# Fitting a nanobody to a sigma factor domain

How can a binder cover nonpolar side chains on a helical surface while satisfying the charged and polar groups among them? That is the problem posed by this target, an RNA polymerase sigma factor 70 region 4 type 2 domain-containing protein from Streptomycetaceae. All structures and binding effects here come from computation, with nothing measured.

Target sequence: MTIPVRLLRELFRNLQAWNALYEIEGKDTITGPDRSEYCIHDIVHLYLTAVNGRGANGKHLLSPRQREAIQLFLIENRPEREVARIMGVSEDNPVASYATQGLVRLNQLIETGVIPGVGDREDEAVAA

Starting nanobody: EVQLVESGGGLVQPGGSLTLSCAASGFTFSDNIMAWYRQAPGKKRELVAGIDSGGITAYMDSVKGRFTISRDNAKNSVYLQMNSLRAEDTAVYYCARITPSRGRLGEFSISWGQGTLVTVSS

A model of the two together, with the target as the first chain:
């Protein structure tokens, strides 16, 4: 199942804190404003797939800029100017645009079955 | 300085309802998870419900469907509506702010309120 890009952005922006609550309290289930339930574990896996995942050709699923923007701007919630300085980019590529492109690409990969969607991992034993 | 002030606790009969409120100050309310924890006598403090800046929520299983967490960013407040209360819900309830440490995955801090007592008794 795909997740609307606006919601996925919010999930990633808050994932560090939700994952900390999961690790401390063992609470894995969260509910989005669309009333869909999400397993924090699945969102963490989607994040790890976004930044580390590789396709059948051995290449990363997302571009280097998309991965870096997702990690620094979304997951770590750093200010956009700081992220641009860290990434060494600034010509005409705003960091938020790279992050959004990465989230759109993730949804495309889910829609085409290249990676599992949220809730689709029930048959896979992915602990932590 | 972060300040969290709970209110709304009290004595209620089983099946009754209460609304807890937490007024927050001293931080940018919109970029945090806010939560309610509770601690019953002889038990460790436990998460009851949490809500983030985007409206994503979590509930402990025993309160799901009975309790509703909400936030009002304009008033810097978070609320816990508690319905169908049971004796086992008796506890001191704490408002909490959960903030990840900047630039480090997996690090976070928790700021606590002073707590408000909820007693569910006949």
């Amino acid at each position: 199942m795909t997740i609307p890009v606006r919601l996925l952005r919010e999930l990633f922006r808050n994932l560090q804190a939700w994952n900390a609550l999961y690790e401390i309290e063992g609470k894995d289930t969260i509910t989005g404003p669309d009333r869909s339930e999400y397993c924090i574990h699945d969102i963490v896996h989607l994040y790890l797939t976004a930044v580390n995942g590789r396709g059948a050709n051995g290449k990363h699923l997302l571009s280097p800029r998309q991965r870096e923007a997702i990690q620094l701007f979304l997951i770590e919630n750093r200010p956009e100017r700081e992220v641009a300085r860290i990434m060494g980019v600034s010509e005409d590529n705003p960091v938020a645009s790279y992050a959004t492109q990465g989230l759109v690409r993730l949804n495309q990969l889910i829609e085409t079955g290249v990676i599992p969607g949220v809730g689709d991992r029930e048959d896979e034993a992915v602990a932590a | 300085e972060v300040q969290l002030v709970e209110s709304g606790g009290g004595l209620v009969q089983p099946g009754g309802s209460l609304t807890l409120s937490c007024a927050a100050s001293g931080f940018t309310f919109s970029d945090n998870i806010m939560a309610w924890y509770r601690q019953a006598p002889g038990k460790k403090r436990e998460l009851v419900a949490g809500i983030d800046s985007g409206g994503i929520t979590a509930y402990m299983d025993s309160v799901k469907g009975r309790f509703t967490i909400s936030r009002d960013n304009a008033k810097n407040s978070v609320y816990l509506q508690m319905n169908s209360l049971r004796a086992e819900d008796t506890a001191v309830y704490y408002c909490a702010r959960i903030t990840p440490s900047r630039g480090r995955l997996g690090e976070f801090s928790i700021s606590w309120g002073q707590g408000t007592l909820v007693t569910v008794s006949s």

Numbering runs sequentially along each chain rather than by an antibody scheme. At the start, the binder's second recognition loop, CDR2, lies against target W18 and the strand carrying T31, while CDR3 follows the target helix from Q16 to I24. Every substitution is made in the binder, on the parent sequence, meaning the best design so far.

## 1. G50S and L105D

Q: Are G50S and L105D bad news for binding?

A: Yes, predicted binding suffers badly. In the parent sequence, G50 in CDR2 grazes target W18, and L105 in CDR3 rests on target Q16. The mutant cannot be placed reliably, so contacts cannot explain the loss or assign it to either substitution.

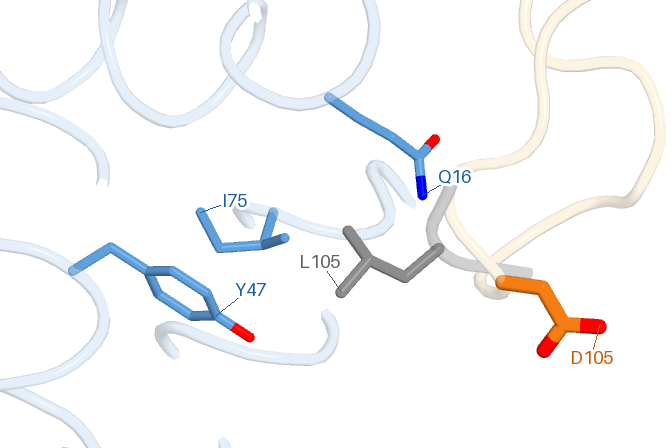
L105D near target Q16, Y47 and I75, with the mutant laid onto the parent's pose (old side chain gray, new orange, target residues blue). These views use one predicted model apiece and draw its polar contacts as dashes; the text follows the consensus of the predictions, so the two can differ.

## 2. G54S

Q: Is the effect of G54S on affinity enhancing, neutral or detrimental?

A: Neutral, by prediction. This CDR2 glycine only brushes target E10, N14 and P33. Serine settles against E10 for no apparent benefit, so glycine stays.

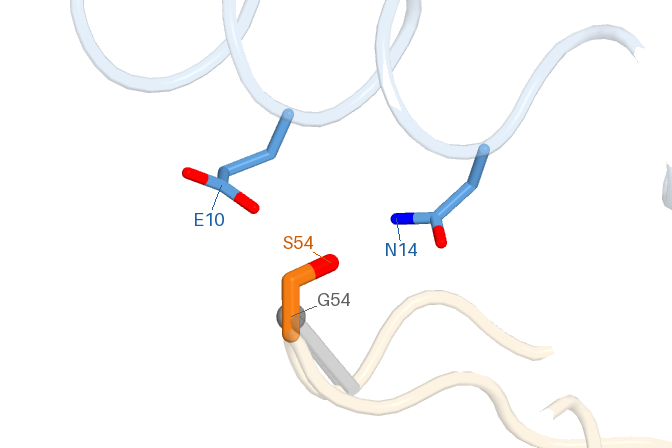
G54S beside target E10 and N14.

## 3. I56F and F108Y

Q: Following I56F and F108Y, how does the mutant compare with the parent sequence?

A: It is predicted to bind far better. In CDR2, F56 keeps isoleucine's contacts with target L7, L11 and I30, gives up W18, and reaches G32, P33 and Y38. In CDR3, Y108 covers target A20 and I24 as phenylalanine did. The ring at 56 plausibly fills a largely nonpolar pocket more fully, though the substitutions are not separated. Both enter the parent sequence.

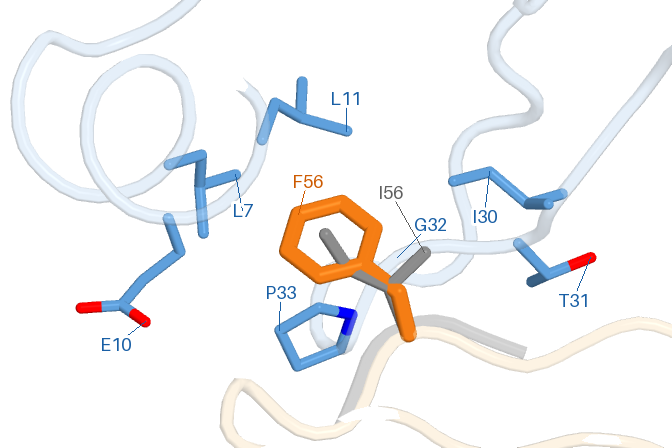
I56F among target L7, L11, I30, G32 and P33.

## 4. G50Y and Y108V

Q: After G50Y and Y108V, does the binder attach better than before?

A: No, it is predicted to attach less well. Y50 presses on target W18 and L21, while the shorter V108 only skims A17, A20 and I24. Binder D31 gains a salt bridge to target R13. Crowding at 50 or thinner packing at 108 could be responsible, and neither substitution is kept.

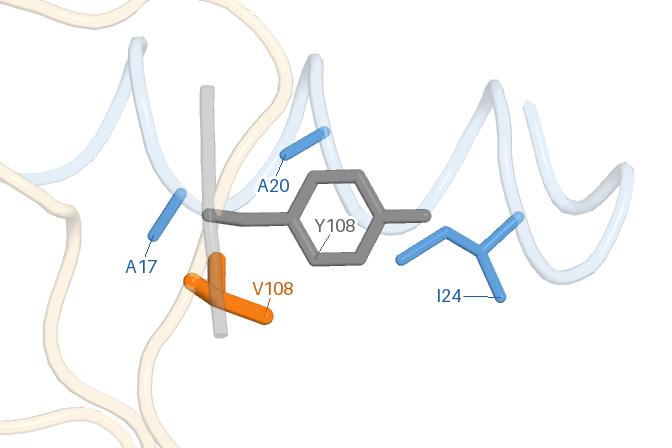
Y108V facing target A17, A20 and I24.

## 5. F56N

Q: Frankly, is F56N bad news for binding?

A: Yes, computed binding falls sharply. Phenylalanine spans the target pocket from L7 and L11 to P33 and Y38, whereas asparagine retains only I30. A small polar amide probably leaves this nonpolar surface poorly covered, and a salt bridge from binder D31 to target R13 does not compensate. F56 stays.

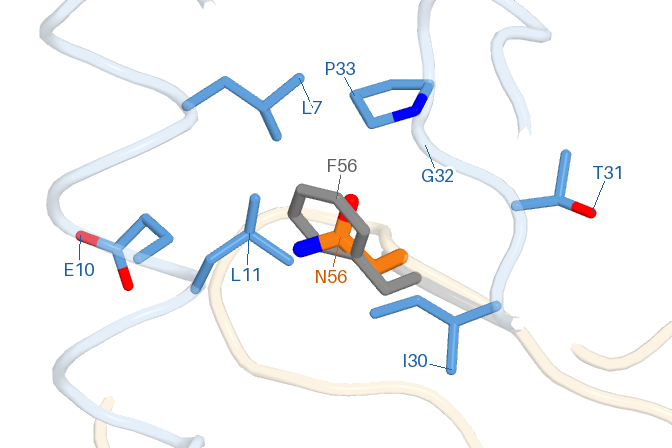
F56N among target L7, L11, I30 and P33.

## 6. G54R

Q: How would you classify G54R: enhancing, neutral or detrimental?

A: Detrimental to predicted affinity. Where glycine has little contact, arginine forms a salt bridge with target E10 but also approaches the positive target R13. Binder S53 loses its hydrogen bond to target N14. Repulsion and a disturbed loop may outweigh the new ion pair, and G54 remains.

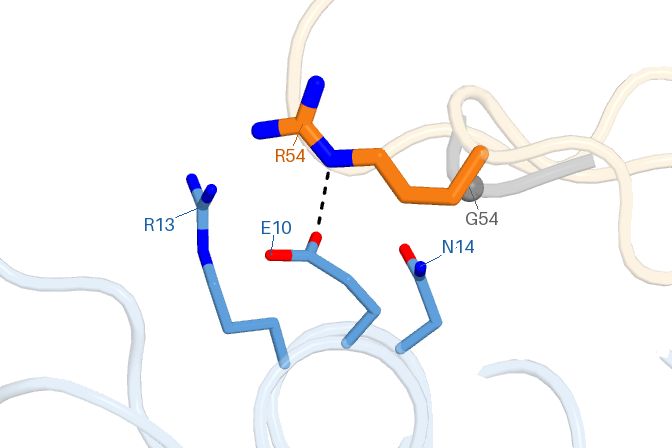
G54R near target E10, R13 and N14.

## 7. Y108M

Q: With Y108M, how does binding compare with that of the parent sequence?

A: It is comparable in the model. Methionine keeps target A20 and exchanges I24 for L21, while binder D31 pairs with target R13. An aromatic ring seems unnecessary here, but without a gain the parent sequence is unchanged.

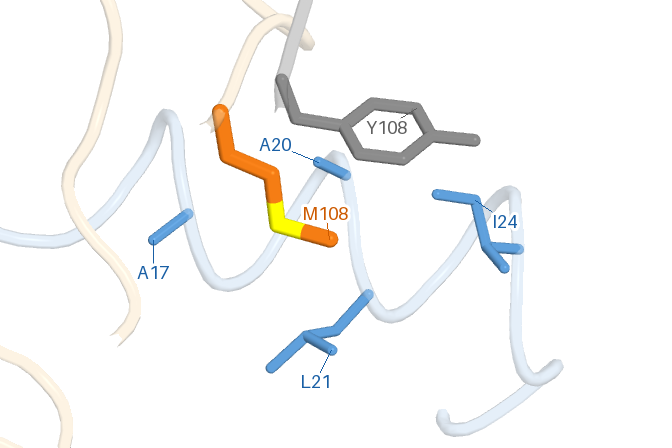
Y108M alongside target A20, L21 and I24.

## 8. G54E and G106S

Q: Can you say whether G54E with G106S makes the binder attach better?

A: It attaches less well, by prediction. E54 lies against target E10, bringing like charges together, while S106 in CDR3 stays marginal, near target N19 and E23. Binder S53 loses its hydrogen bond to target N14, and binder P100 slips off target A17. Long side chains of either charge may unsettle position 54, although G106S could contribute. Both are dropped.

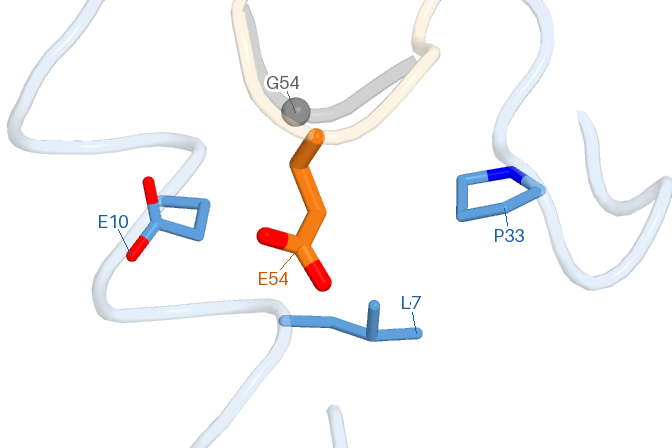
G54E near target L7, E10 and P33.

## 9. I33W and L105Y

Q: Do I33W and L105Y spell trouble for binding?

A: Yes, predicted binding suffers. W33 in CDR1 meets the same target residues as isoleucine: A17, W18 and L21. Position 105 shifts from target Q16 to N19. Binder T57 gains a hydrogen bond to the target T31 backbone, but binder I98 and P100 lose target L21 and Q16, respectively. The added bulk may displace CDR3, and neither substitution is retained.

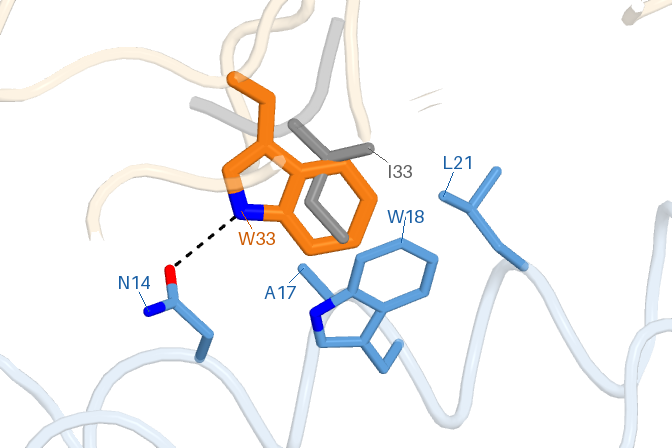
I33W against target A17, W18 and L21.

## 10. G50F and I110R

Q: Taken together, are G50F and I110R enhancing, neutral or detrimental?

A: Strongly detrimental to computed affinity. F50 reaches target W18 and L21, while binder I33 loses its hold on W18. Position 110 in CDR3 has no lasting target contact before or after. The new ring probably intrudes on existing packing, though an indirect effect of R110 is possible. The parent sequence stands.

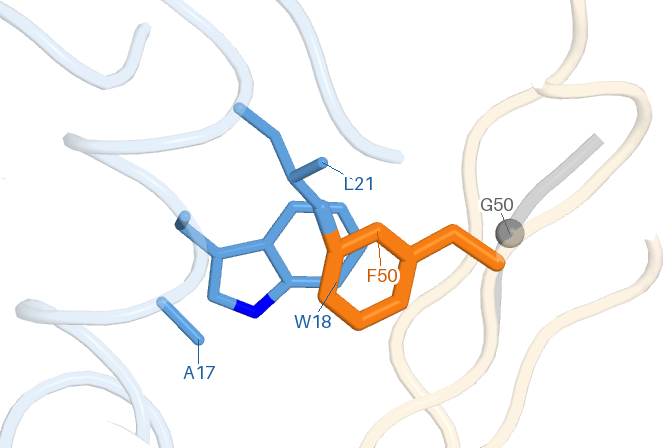
G50F beside target A17, W18 and L21.

## 11. I98L and G103R

Q: Following I98L and G103R, both in CDR3, how does the mutant compare?

A: It is expected to bind about as well as the parent sequence. L98 rests on target L21 just as its isomer does. G103 grazes target E76, but R103 finds no stable partner despite the opposite charge. The mutant is set aside.

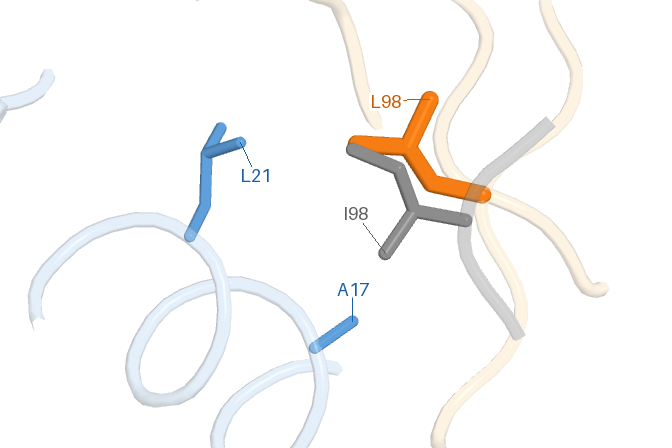
I98L next to target A17 and L21.

## 12. D52P

Q: Does the binder attach better after D52P?

A: No, modelled attachment is much weaker. D52 in CDR2 hydrogen-bonds to target N14 and W18, which proline's side chain cannot do; it merely leans on N14. Binder I33 also loses target W18, and binder F56 loses target L7. Missing hydrogen bonds and a constrained backbone likely outweigh new contacts elsewhere, so D52 stays.

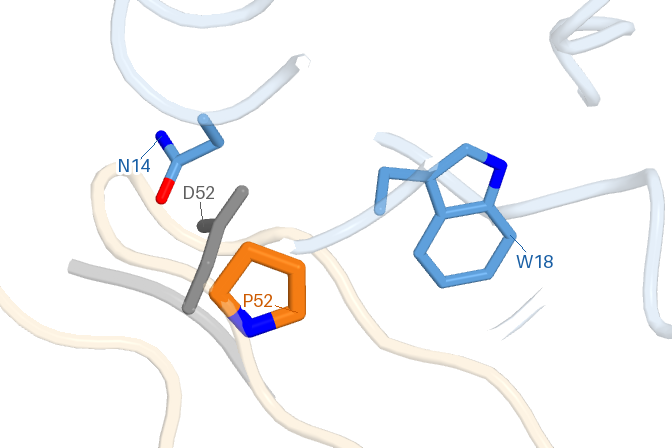
D52P facing target N14 and W18.

## 13. Y108A

Q: Is Y108A bad news for binding?

A: No, the prediction is neutral. Tyrosine's packing on target A20 and I24 gives way to glancing contact with A17 and A20, and binder D31 pairs with target R13. Position 108 appears tolerant, which casts suspicion on G50Y in mutant 4. The parent sequence keeps Y108.

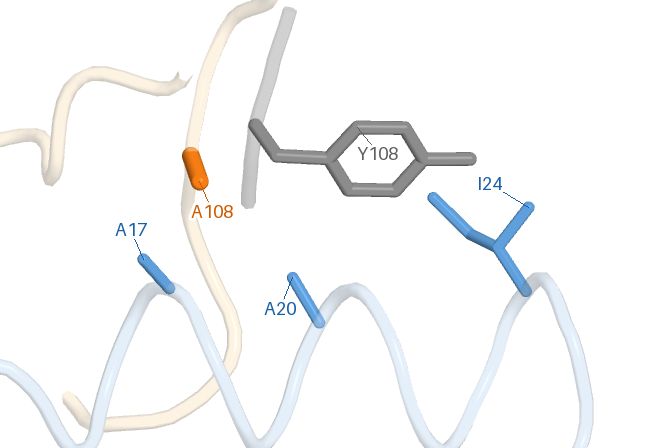
Y108A opposite target A17, A20 and I24.

## 14. G50W and F56I

Q: Which describes G50W with F56I: enhancing, neutral or detrimental?

A: Detrimental, with a large predicted loss. No dependable complex emerges, so the new contacts are unknown. Tryptophan may crowd target W18, and isoleucine removes the ring that reaches target P33 and Y38. Neither is carried forward.

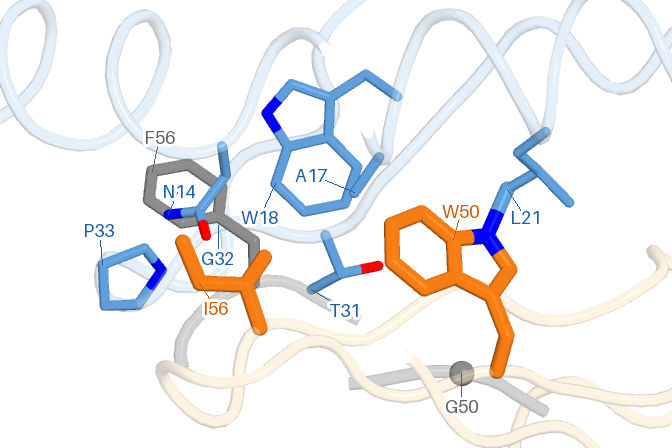
F56I and G50W near target W18, L21, G32 and P33.

## 15. A58T and G103R

Q: After A58T and G103R, how does binding compare with that of the parent sequence?

A: Predicted binding is better. In CDR2, A58 touches target W18 and K27, whereas T58 packs only against W18. R103 again has no steady partner, and framework residue D61 of the binder loses its salt bridge to target K27. These contacts do not explain the gain. Mutant 11 hints that T58 matters more, without isolating it. Both substitutions join the parent sequence.

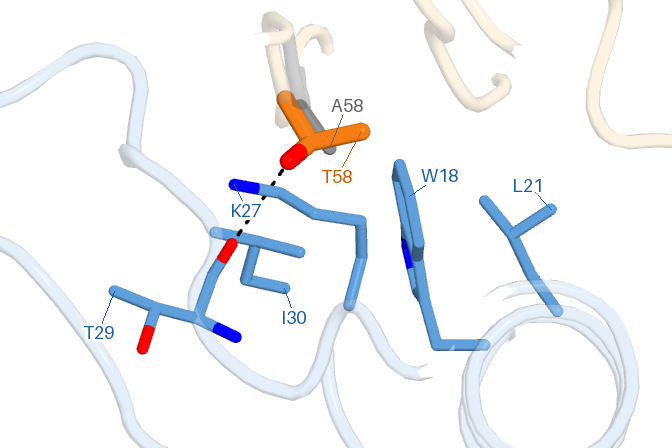
A58T among target W18, K27 and T29.

## 16. I33F and D52A

Q: Would you say the binder attaches better with I33F and D52A?

A: No, it is computed to attach less well. F33 keeps isoleucine's contacts with target A17, W18 and L21. A52 still touches target N14 and W18 but forfeits the hydrogen bonds. That loss is a plausible cause, consistent with D52P, though F33 may share the blame. Both are discarded.

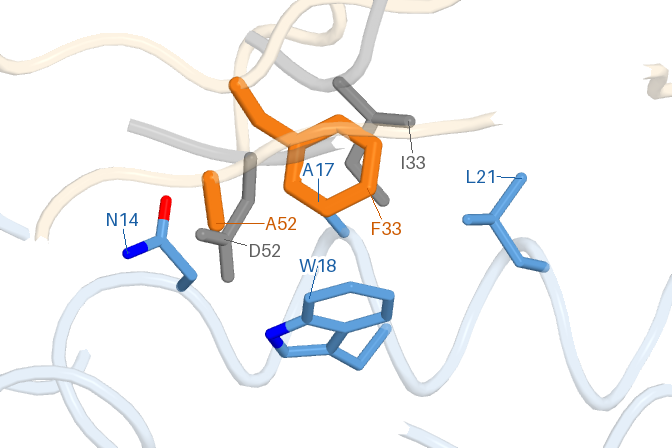
I33F and D52A beside target N14, A17, W18 and L21.

## 17. P100V

Q: Plainly put, does P100V hurt binding?

A: No, predicted binding rises. Valine in CDR3 sits on target Q16 and A17 just as proline does, and binder D61 regains its salt bridge to target K27. The local contacts offer no clear explanation, though releasing proline's backbone constraint may help the loop settle. V100 enters the parent sequence.

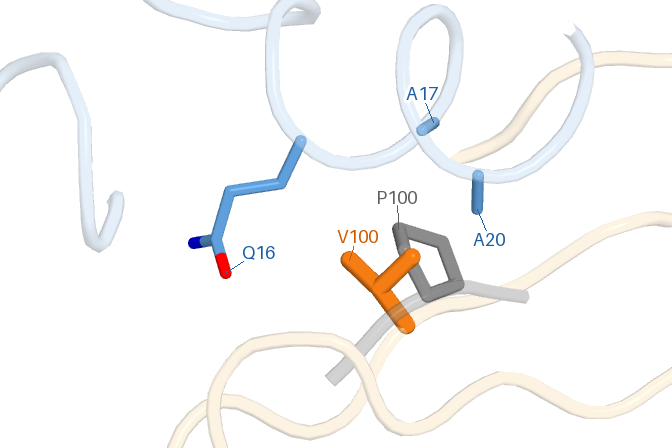
P100V against target Q16, A17 and A20.

## 18. G50Y and T57S

Q: Is the combination of G50Y and T57S enhancing, neutral or detrimental?

A: Severely detrimental to predicted affinity. The mutant has no reliable placement to inspect. T57 in CDR2 bonds backbone to backbone with target T31, which serine could in principle also do, so bulk at 50 beside target W18 is the likelier cause. Neither substitution is adopted.

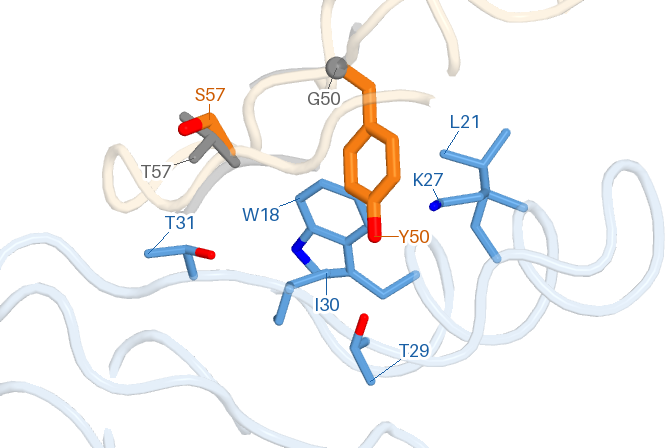
G50Y and T57S near target W18, L21 and T31, with the mutant laid onto the parent's pose.

## What this target wants

The best design is mutant 17, carrying I56F, A58T, P100V, G103R and F108Y. It is predicted to bind far better than the start, with a confidently modelled interface.

Final sequence: EVQLVESGGGLVQPGGSLTLSCAASGFTFSDNIMAWYRQAPGKKRELVAGIDSGGFTTYMDSVKGRFTISRDNAKNSVYLQMNSLRAEDTAVYYCARITVSRRRLGEYSISWGQGTLVTVSS

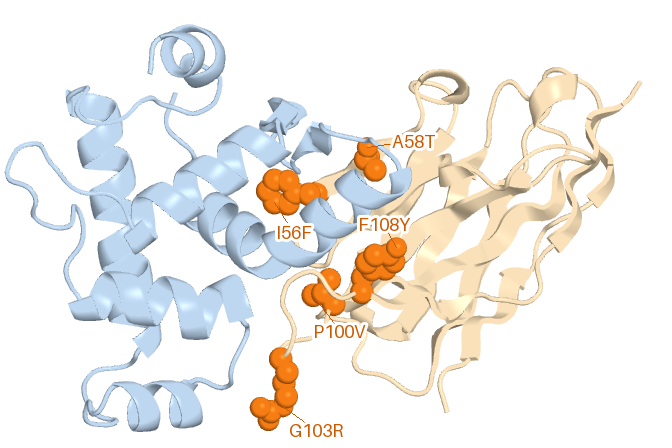
The final complex, with the target pale blue, the binder pale orange and side chains that differ from the start as orange spheres.

The predictions favor an interface built around CDR2: an aromatic ring at binder 56 for the pocket lined by target L7, L11, I30 and Y38, and aspartate at binder 52 to hydrogen-bond with target N14 and W18. Binder T57, T58 and Y59 add backbone-mediated hydrogen bonds to target T31, T29 and K27.

Along the target helix, they favor moderate nonpolar side chains at binder 33, 98 and 100, while 108 accepts several sizes. In the final model, binder D31, D61 and R102 form salt bridges with target R13, K27 and E82, though none is tested directly.

The predictions disfavor a small polar residue at binder 56, loss of hydrogen bonding at 52, and long charged side chains at 54. Mutants that replace G50 or put an aromatic ring at 33 also fare worse, always alongside another substitution, so glycine and isoleucine are the safer choices there.